Interviewer: One glutamate stands out at this site, on a loop between helices with nanobody side chains gathered around it. It belongs to our target, a bacterial tail assembly chaperone.

The target sequence is: MSKVIDLGVLVKESLEFVVPNGDKFVIPGNISTIFTMKLSKYQQEIGELEDNEKAINTMKTMVLDILSLDKNQTVDMNYIDTNLDDLRFLKAIIESMMEHIRDISKDPN

The starting nanobody, our first baseline, is: QVQLQESGGGLVQAGGSLRLSCAASGSIDDILFMGWYRQAPGKQREFVAISFSEGDSAAGSVKGRFTISRDNAKNTVYLQMNSLEPEDTAVYYCNVFTLDGRYWGQGTQVTVSA

Co-folded model of the target and the binder:
């Protein structure tokens, strides 16, 4: 008899973003440690950039990487600049993603 | 649109601790992140730590000694500074990045004596 550890129970609900143009992005309920570290590096970069335009561009790059987690979608910076060039949208995506990562960690069973 | 009130600076001996506070008021729903920066005499202002509503980060030079935290109910960010060194002597500035731009506090002096 073997002890079974079912890692599938640790996968949480997906996070879905709906863009005003109607597009949808589905972020999985499991996020790699490498990606989580990448988000932390973006936060440090934003802190180191006192120039507002550069900080906003870093936020856009962060959002691009977040939305690229949906393997059924293709997104590039032109998409971000065309459809998500609004600080309220960028803020909402980033904060929701950070909360998603925290919720995955907080509820390990 | 956002007003910042810093406190907690002062004189401390090397190895000591201080806790800085920065309370934000006004258009607080517009805040994207809050942070601490410092400027020593004759040097450029440098990043110390930043806090989003979820998550935070600190500069490598202070990592492990300084901890940023945020009380979202009070719209206040804190900088806990431990194991202070004379090289930490600087004016510490609170900064918030908002939908309307960036706001700076007036600064609070931290002096670490040998």

How does the binder meet that glutamate?

Designer: Target Glu50 forms a salt bridge with binder Arg45 and lies against binder Arg102 and Trp104, while the CDR loops spread over the neighboring helices. Numbering runs sequentially along each chain, without an antibody scheme. Every structure and binding outcome here is predicted rather than measured.

Interviewer: Could you tell me whether E54V, in CDR2, improves affinity?

Designer: No, predicted affinity is steady, so the baseline stays. Binder Glu54 has a backbone hydrogen bond to target Gln43 and a salt bridge with the target's own Arg102. Valine loses both but still rests against target Met98 and Glu99, suggesting those polar links add little overall.

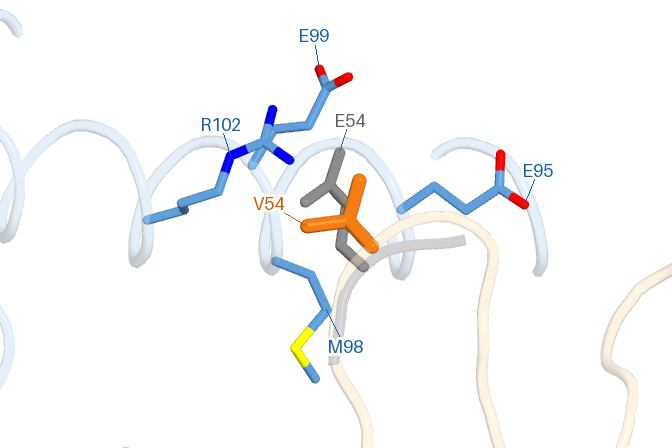
E54V beside target Glu95, Met98, Glu99 and Arg102, with the old side chain gray, the new one orange and target residues blue. Each close-up shows one of several predicted models, with close polar atoms joined by dashes; the text counts only contacts that most of the models share.

Interviewer: Tell me if S53R+L99W compromises binding.

Designer: Yes, predicted binding is compromised, and the pair is dropped. In CDR2, arginine touches target Glu95 without the serine's hydrogen bond. In CDR3, tryptophan keeps the leucine's contact with target Leu87 but loses Arg88. Binder Arg102 also trades hydrogen bonds to target Glu50 and Asn52 for one to the Ile46 backbone. Neither change can be blamed individually.

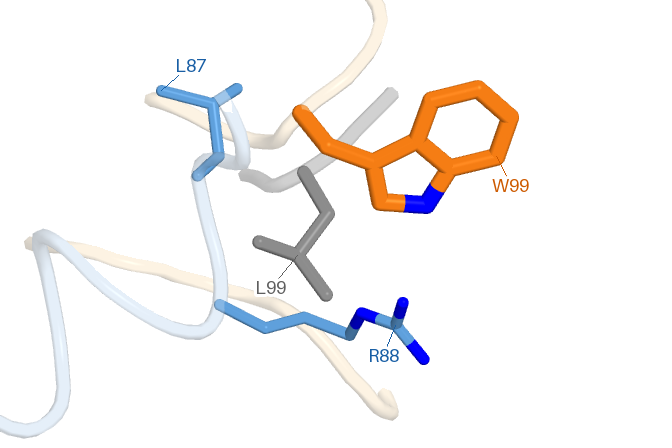
L99W beside target Leu87 and Arg88.

Interviewer: Would F33G+F97G be worth keeping?

Designer: No, modelled binding declines sharply, and no reliable bound arrangement emerges. In the baseline, Phe33 of CDR1 covers target Ile46, and Phe97 of CDR3 lies on target Asn52 and Ile56. Glycines strip away both rings and loosen the backbone, probably sacrificing hydrophobic burial, though the pair doesn't reveal which ring matters more.

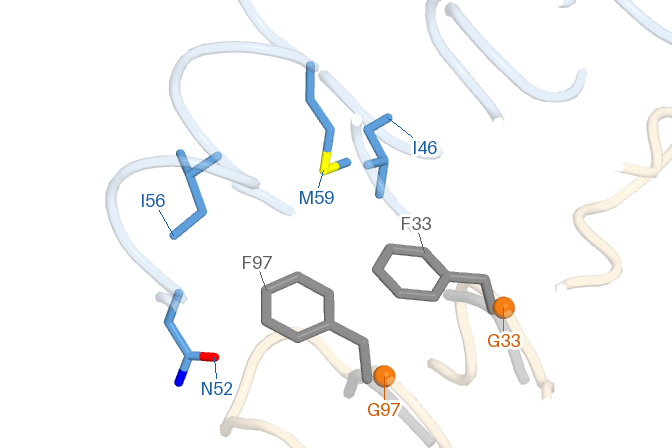
F33G+F97G laid onto the earlier design's pose, with target Ile46, Asn52, Ile56 and Met59.

Interviewer: Does S53V reduce affinity?

Designer: No, computed affinity seems steady, and the baseline is unchanged. Valine has no hydroxyl, but it sits against target Glu95 and hydrogen bonds to it through the backbone. Binder Glu54 slips off target Met98. The serine's hydroxyl appears replaceable.

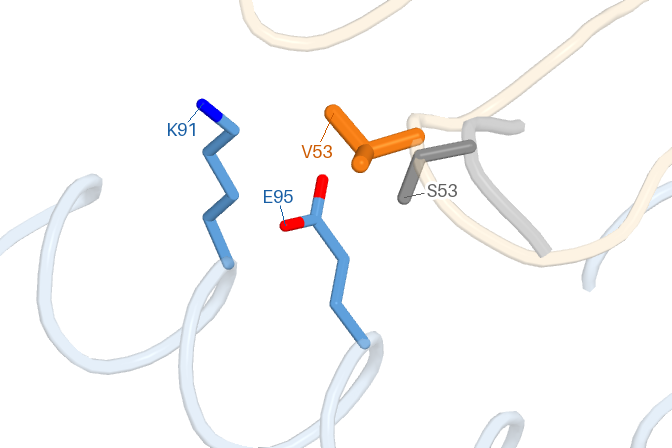
S53V beside target Lys91 and Glu95.

Interviewer: Does F52Q, also in CDR2, improve affinity?

Designer: No, predicted affinity drops steeply, and the mutant has no dependable placement on the target. Binder Phe52 lies against target Gln43 and Ile46. A flexible, polar glutamine is presumably a poor substitute for a broad ring on that partly hydrophobic surface, so phenylalanine stays.

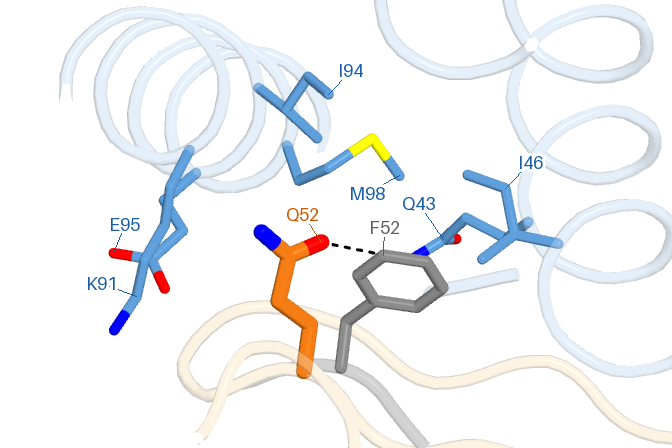
F52Q among target Gln43, Ile46, Ile94 and Met98.

Interviewer: Tell me if I31W, in CDR1, compromises binding.

Designer: No, predicted binding is intact, though no better, so it isn't adopted. Binder Ile31 only grazes target Lys91. In the mutant, binder Trp31 and Asp29 both hydrogen bond to that lysine through their backbones, but the large ring itself finds no surface to cover.

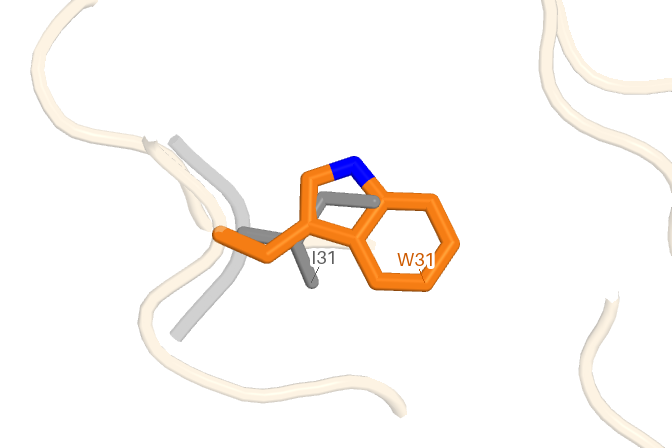
I31W, with no target residue close enough to be drawn.

Interviewer: Would the CDR3 change R102P be worth adopting?

Designer: No, modelled binding declines severely, with no credible complex. Binder Arg102 lies along target Glu50 and hydrogen bonds to the backbone of Leu49 and Glu50, as well as to Asn52. Proline has no hydrogen bond donor and constrains the backbone, and either could account for the loss.

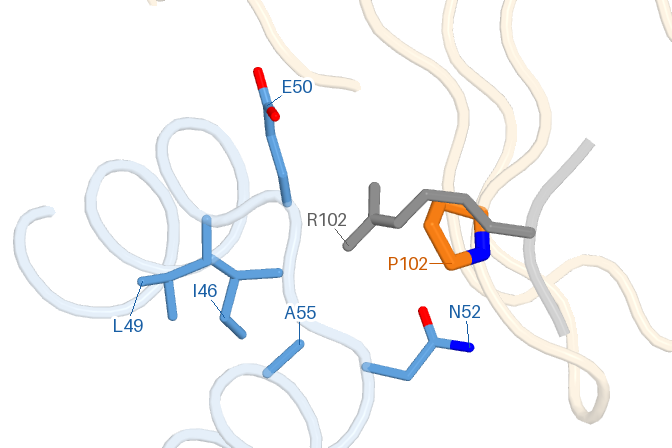
R102P near target Ile46, Leu49, Glu50 and Asn52.

Interviewer: Does E54Y reduce affinity?

Designer: No, predicted affinity seems steady, and glutamate stays. Tyrosine gives up the salt bridge and backbone hydrogen bond, spreading instead over target Gln43, Ile94, Glu95 and Met98. Meanwhile, binder Ile50 loses target Ile46, and binder Ser57 loses Gln44. The gains and losses may simply cancel.

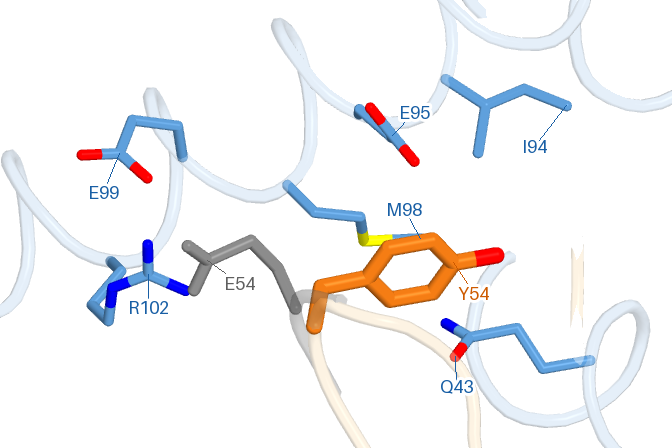
E54Y beside target Gln43, Ile94, Glu95 and Met98.

Interviewer: Can you say whether G55L, next along CDR2, improves affinity?

Designer: No, computed affinity holds level, so the baseline stands. Leucine, like glycine, only brushes target Gln43. Binder Phe33 and Phe52 pick up target Met59 and Met98 respectively, while binder Glu54 loses its salt bridge and Ile50 leaves target Gly47. Contacts shuffle without evident benefit.

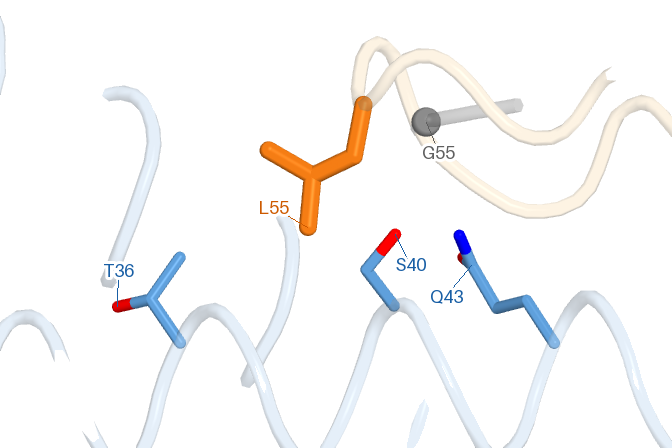
G55L near target Thr36, Ser40 and Gln43.

Interviewer: Tell me if S53K compromises binding.

Designer: It doesn't; it greatly strengthens predicted binding, and this mutant becomes the baseline. Where serine hydrogen bonds to target Glu95, lysine lies against that residue and reaches on to a salt bridge with Glu99. Binder Ser57 also gains a hydrogen bond to target Gln44. The likely benefit is a positive charge placed well on an acidic helix face. The earlier arginine makes no such bridge, although it comes with a second change.

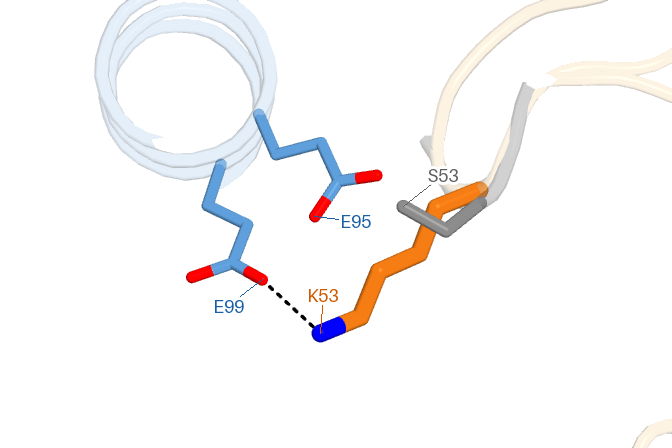
S53K beside target Glu95 and Glu99.

Interviewer: If F52P were adopted, would it be worth keeping?

Designer: No, predicted binding declines heavily. Proline keeps the phenylalanine's contact with target Gln43 but loses Ile46. Binder Lys53 loses its salt bridge and Glu54 its backbone hydrogen bond, and new contacts elsewhere don't compensate. Together with the glutamine result, this suggests the position needs a large ring, which may also steady CDR2.

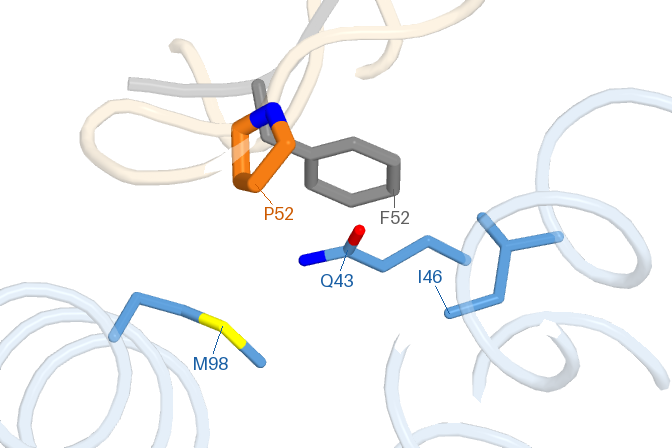
F52P beside target Gln43, Ile46 and Met98.

Interviewer: Does R102Y reduce affinity?

Designer: Yes, modelled affinity seems to decrease a great deal, so arginine stays. Tyrosine sits against target Glu50 and Asp51 but makes none of the arginine's hydrogen bonds. Binder Phe97 gains target Ala55, to little apparent effect. Filling the space seems insufficient beside this acidic loop.

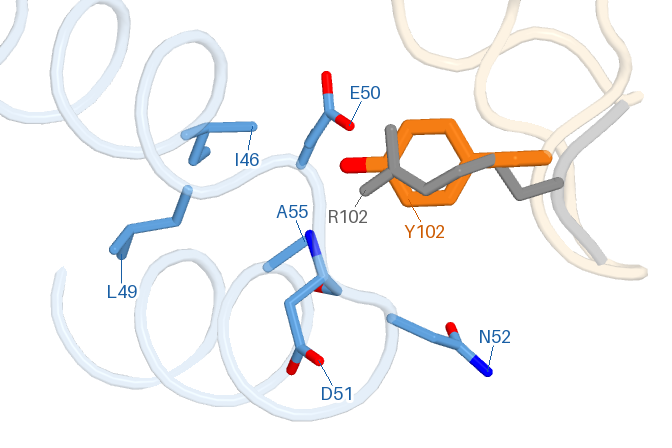
R102Y beside target Leu49, Glu50, Asp51 and Asn52.

Interviewer: Could you tell me whether D30G+L99T improves affinity?

Designer: Yes, predicted affinity improves, and both changes enter the baseline. In CDR1, Asp30 has no stable contact, and glycine just skims target Lys91. In CDR3, threonine touches target Leu87 and Arg88, as leucine does. Binder Ser57 loses its hydrogen bond to Gln44. These contacts don't explain the gain, and neither change can take the credit alone.

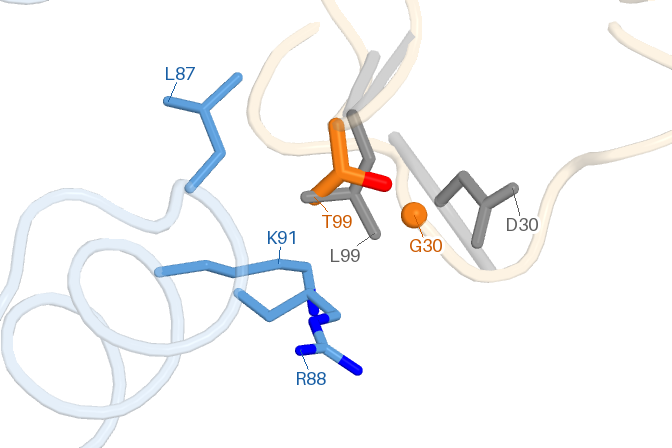
D30G+L99T near target Leu87, Arg88 and Lys91.

Interviewer: Tell me if F97L compromises binding.

Designer: Yes, predicted binding is badly compromised, so phenylalanine stays. In this baseline, binder Phe97 spans target Asn52, Ile56 and Met59, whereas leucine hardly reaches Asn52 and Ala55. Being hydrophobic is apparently not enough without the ring's length and flat face.

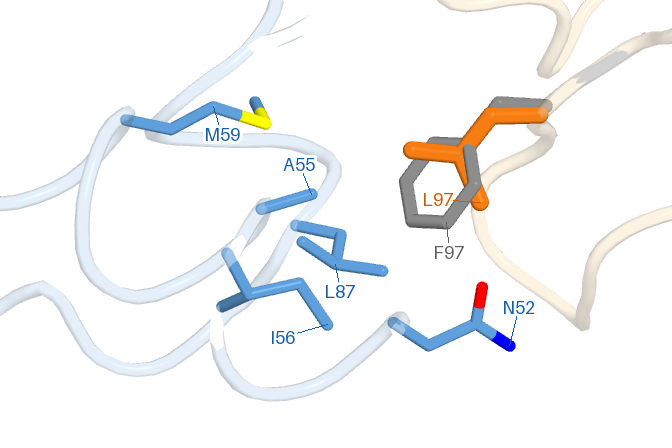
F97L near target Asn52, Ala55, Ile56 and Met59.

Interviewer: Would F52W be worth keeping for binding purposes?

Designer: Yes, computed binding improves with it, making this the new baseline. Tryptophan retains the phenylalanine's contacts with target Gln43 and Ile46, extends to Ile94 and hydrogen bonds to the Gln43 backbone. Binder Phe33 also gains target Gly47. The indole plausibly suits the spot because it combines a wider hydrophobic face with a hydrogen bond donor.

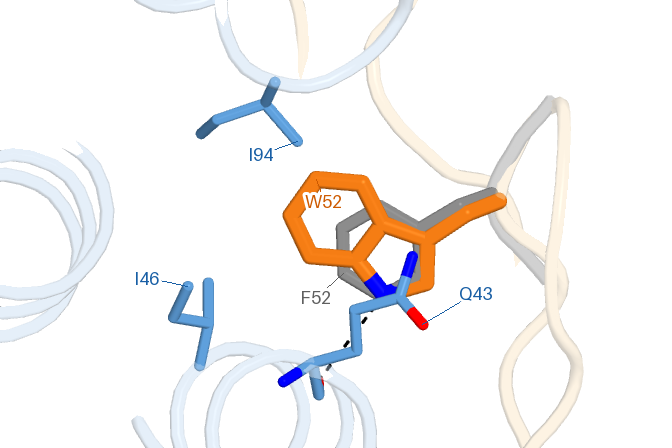
F52W beside target Gln43, Ile46 and Ile94.

Interviewer: Does E54Y+T99Y reduce affinity?

Designer: Yes, predicted affinity seems to decrease sharply, and neither change is kept. Binder Tyr54 replaces the glutamate's like-charge approach to target Glu99 with a hydrogen bond, but forfeits the links to target Arg102 and Gln43 that glutamate makes. Binder Tyr99 adds target Lys91 to the threonine's contacts. However, binder Lys53 loses its salt bridge and Trp52 its hydrogen bond. E54Y alone is neutral on the starting design, so the cause could be Tyr99, the combination or a poorer fit with the revised CDR2.

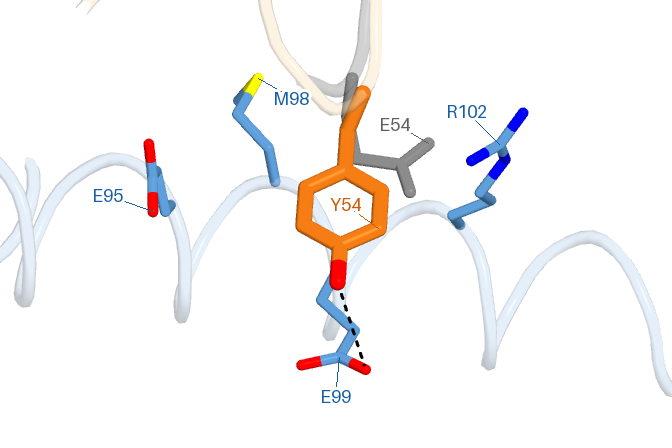
E54Y beside target Glu95, Met98, Glu99 and Arg102.

Interviewer: Does R102N improve affinity?

Designer: No, predicted affinity drops steeply, with no trustworthy binding arrangement, and the baseline stands. Asparagine can donate hydrogen bonds, but it is short and uncharged, and probably cannot reach across target Leu49, Glu50 and Asn52 as arginine does. With proline and tyrosine faring poorly too, the likely requirement is a long, positively charged donor.

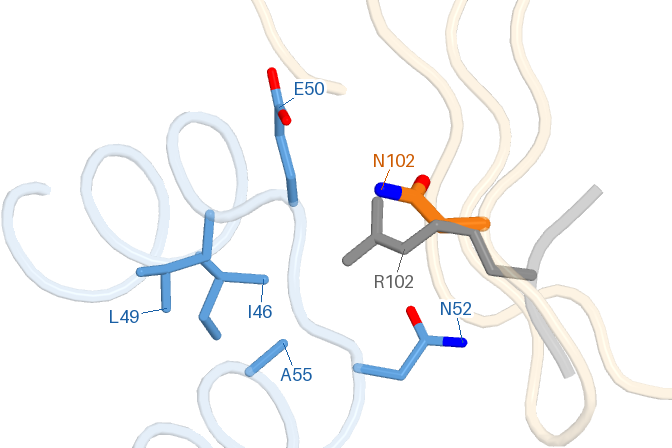
R102N near target Leu49, Glu50, Asn52 and Ala55.

Interviewer: Which design comes out best overall?

Designer: The one carrying D30G+F52W+S53K+L99T. Its predicted binding is far better than the starting nanobody's, and its interface is modelled with confidence.

Its sequence is: QVQLQESGGGLVQAGGSLRLSCAASGSIDGILFMGWYRQAPGKQREFVAISWKEGDSAAGSVKGRFTISRDNAKNTVYLQMNSLEPEDTAVYYCNVFTTDGRYWGQGTQVTVSA

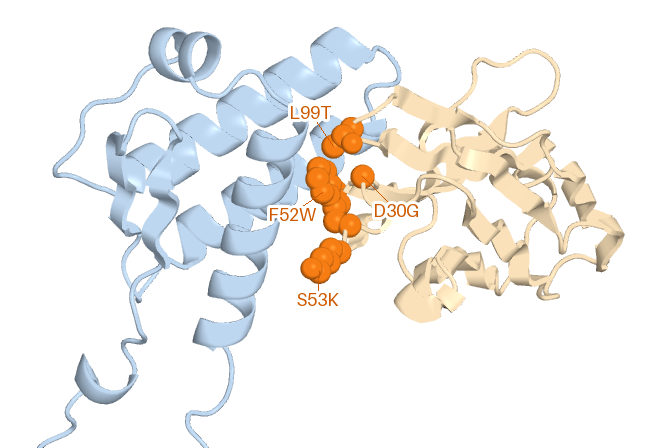
The whole final complex, with the target pale blue, the binder pale orange and side chains that differ from the start as orange spheres.

Interviewer: What does this target want from a binder?

Designer: The predictions favor large aromatic side chains on the helices and well-placed positive charges by the acidic patches. That means tryptophan at binder position 52, over target Gln43, Ile46 and Ile94, and phenylalanine at 97, against target Asn52, Met59 and Leu87 in the final model. It also means lysine at 53, reaching target Glu99, and arginine at 102, hydrogen bonding to the loop around target Glu50.

Binder Phe33 and the framework residues Tyr37, Arg45, Phe47 and Trp104 complete the interface, though none is changed on its own. Gly30 and Thr99 are favored only as a pair. Added bulk at 31 or 55 brings no predicted gain, nor does valine or tyrosine alone at 54.

The predictions argue against shrinking the rings at 52 and 97 or replacing the binder's Arg102. Large aromatics at 99 deserve caution too, since both mutants carrying one fare worse, although each has a second change.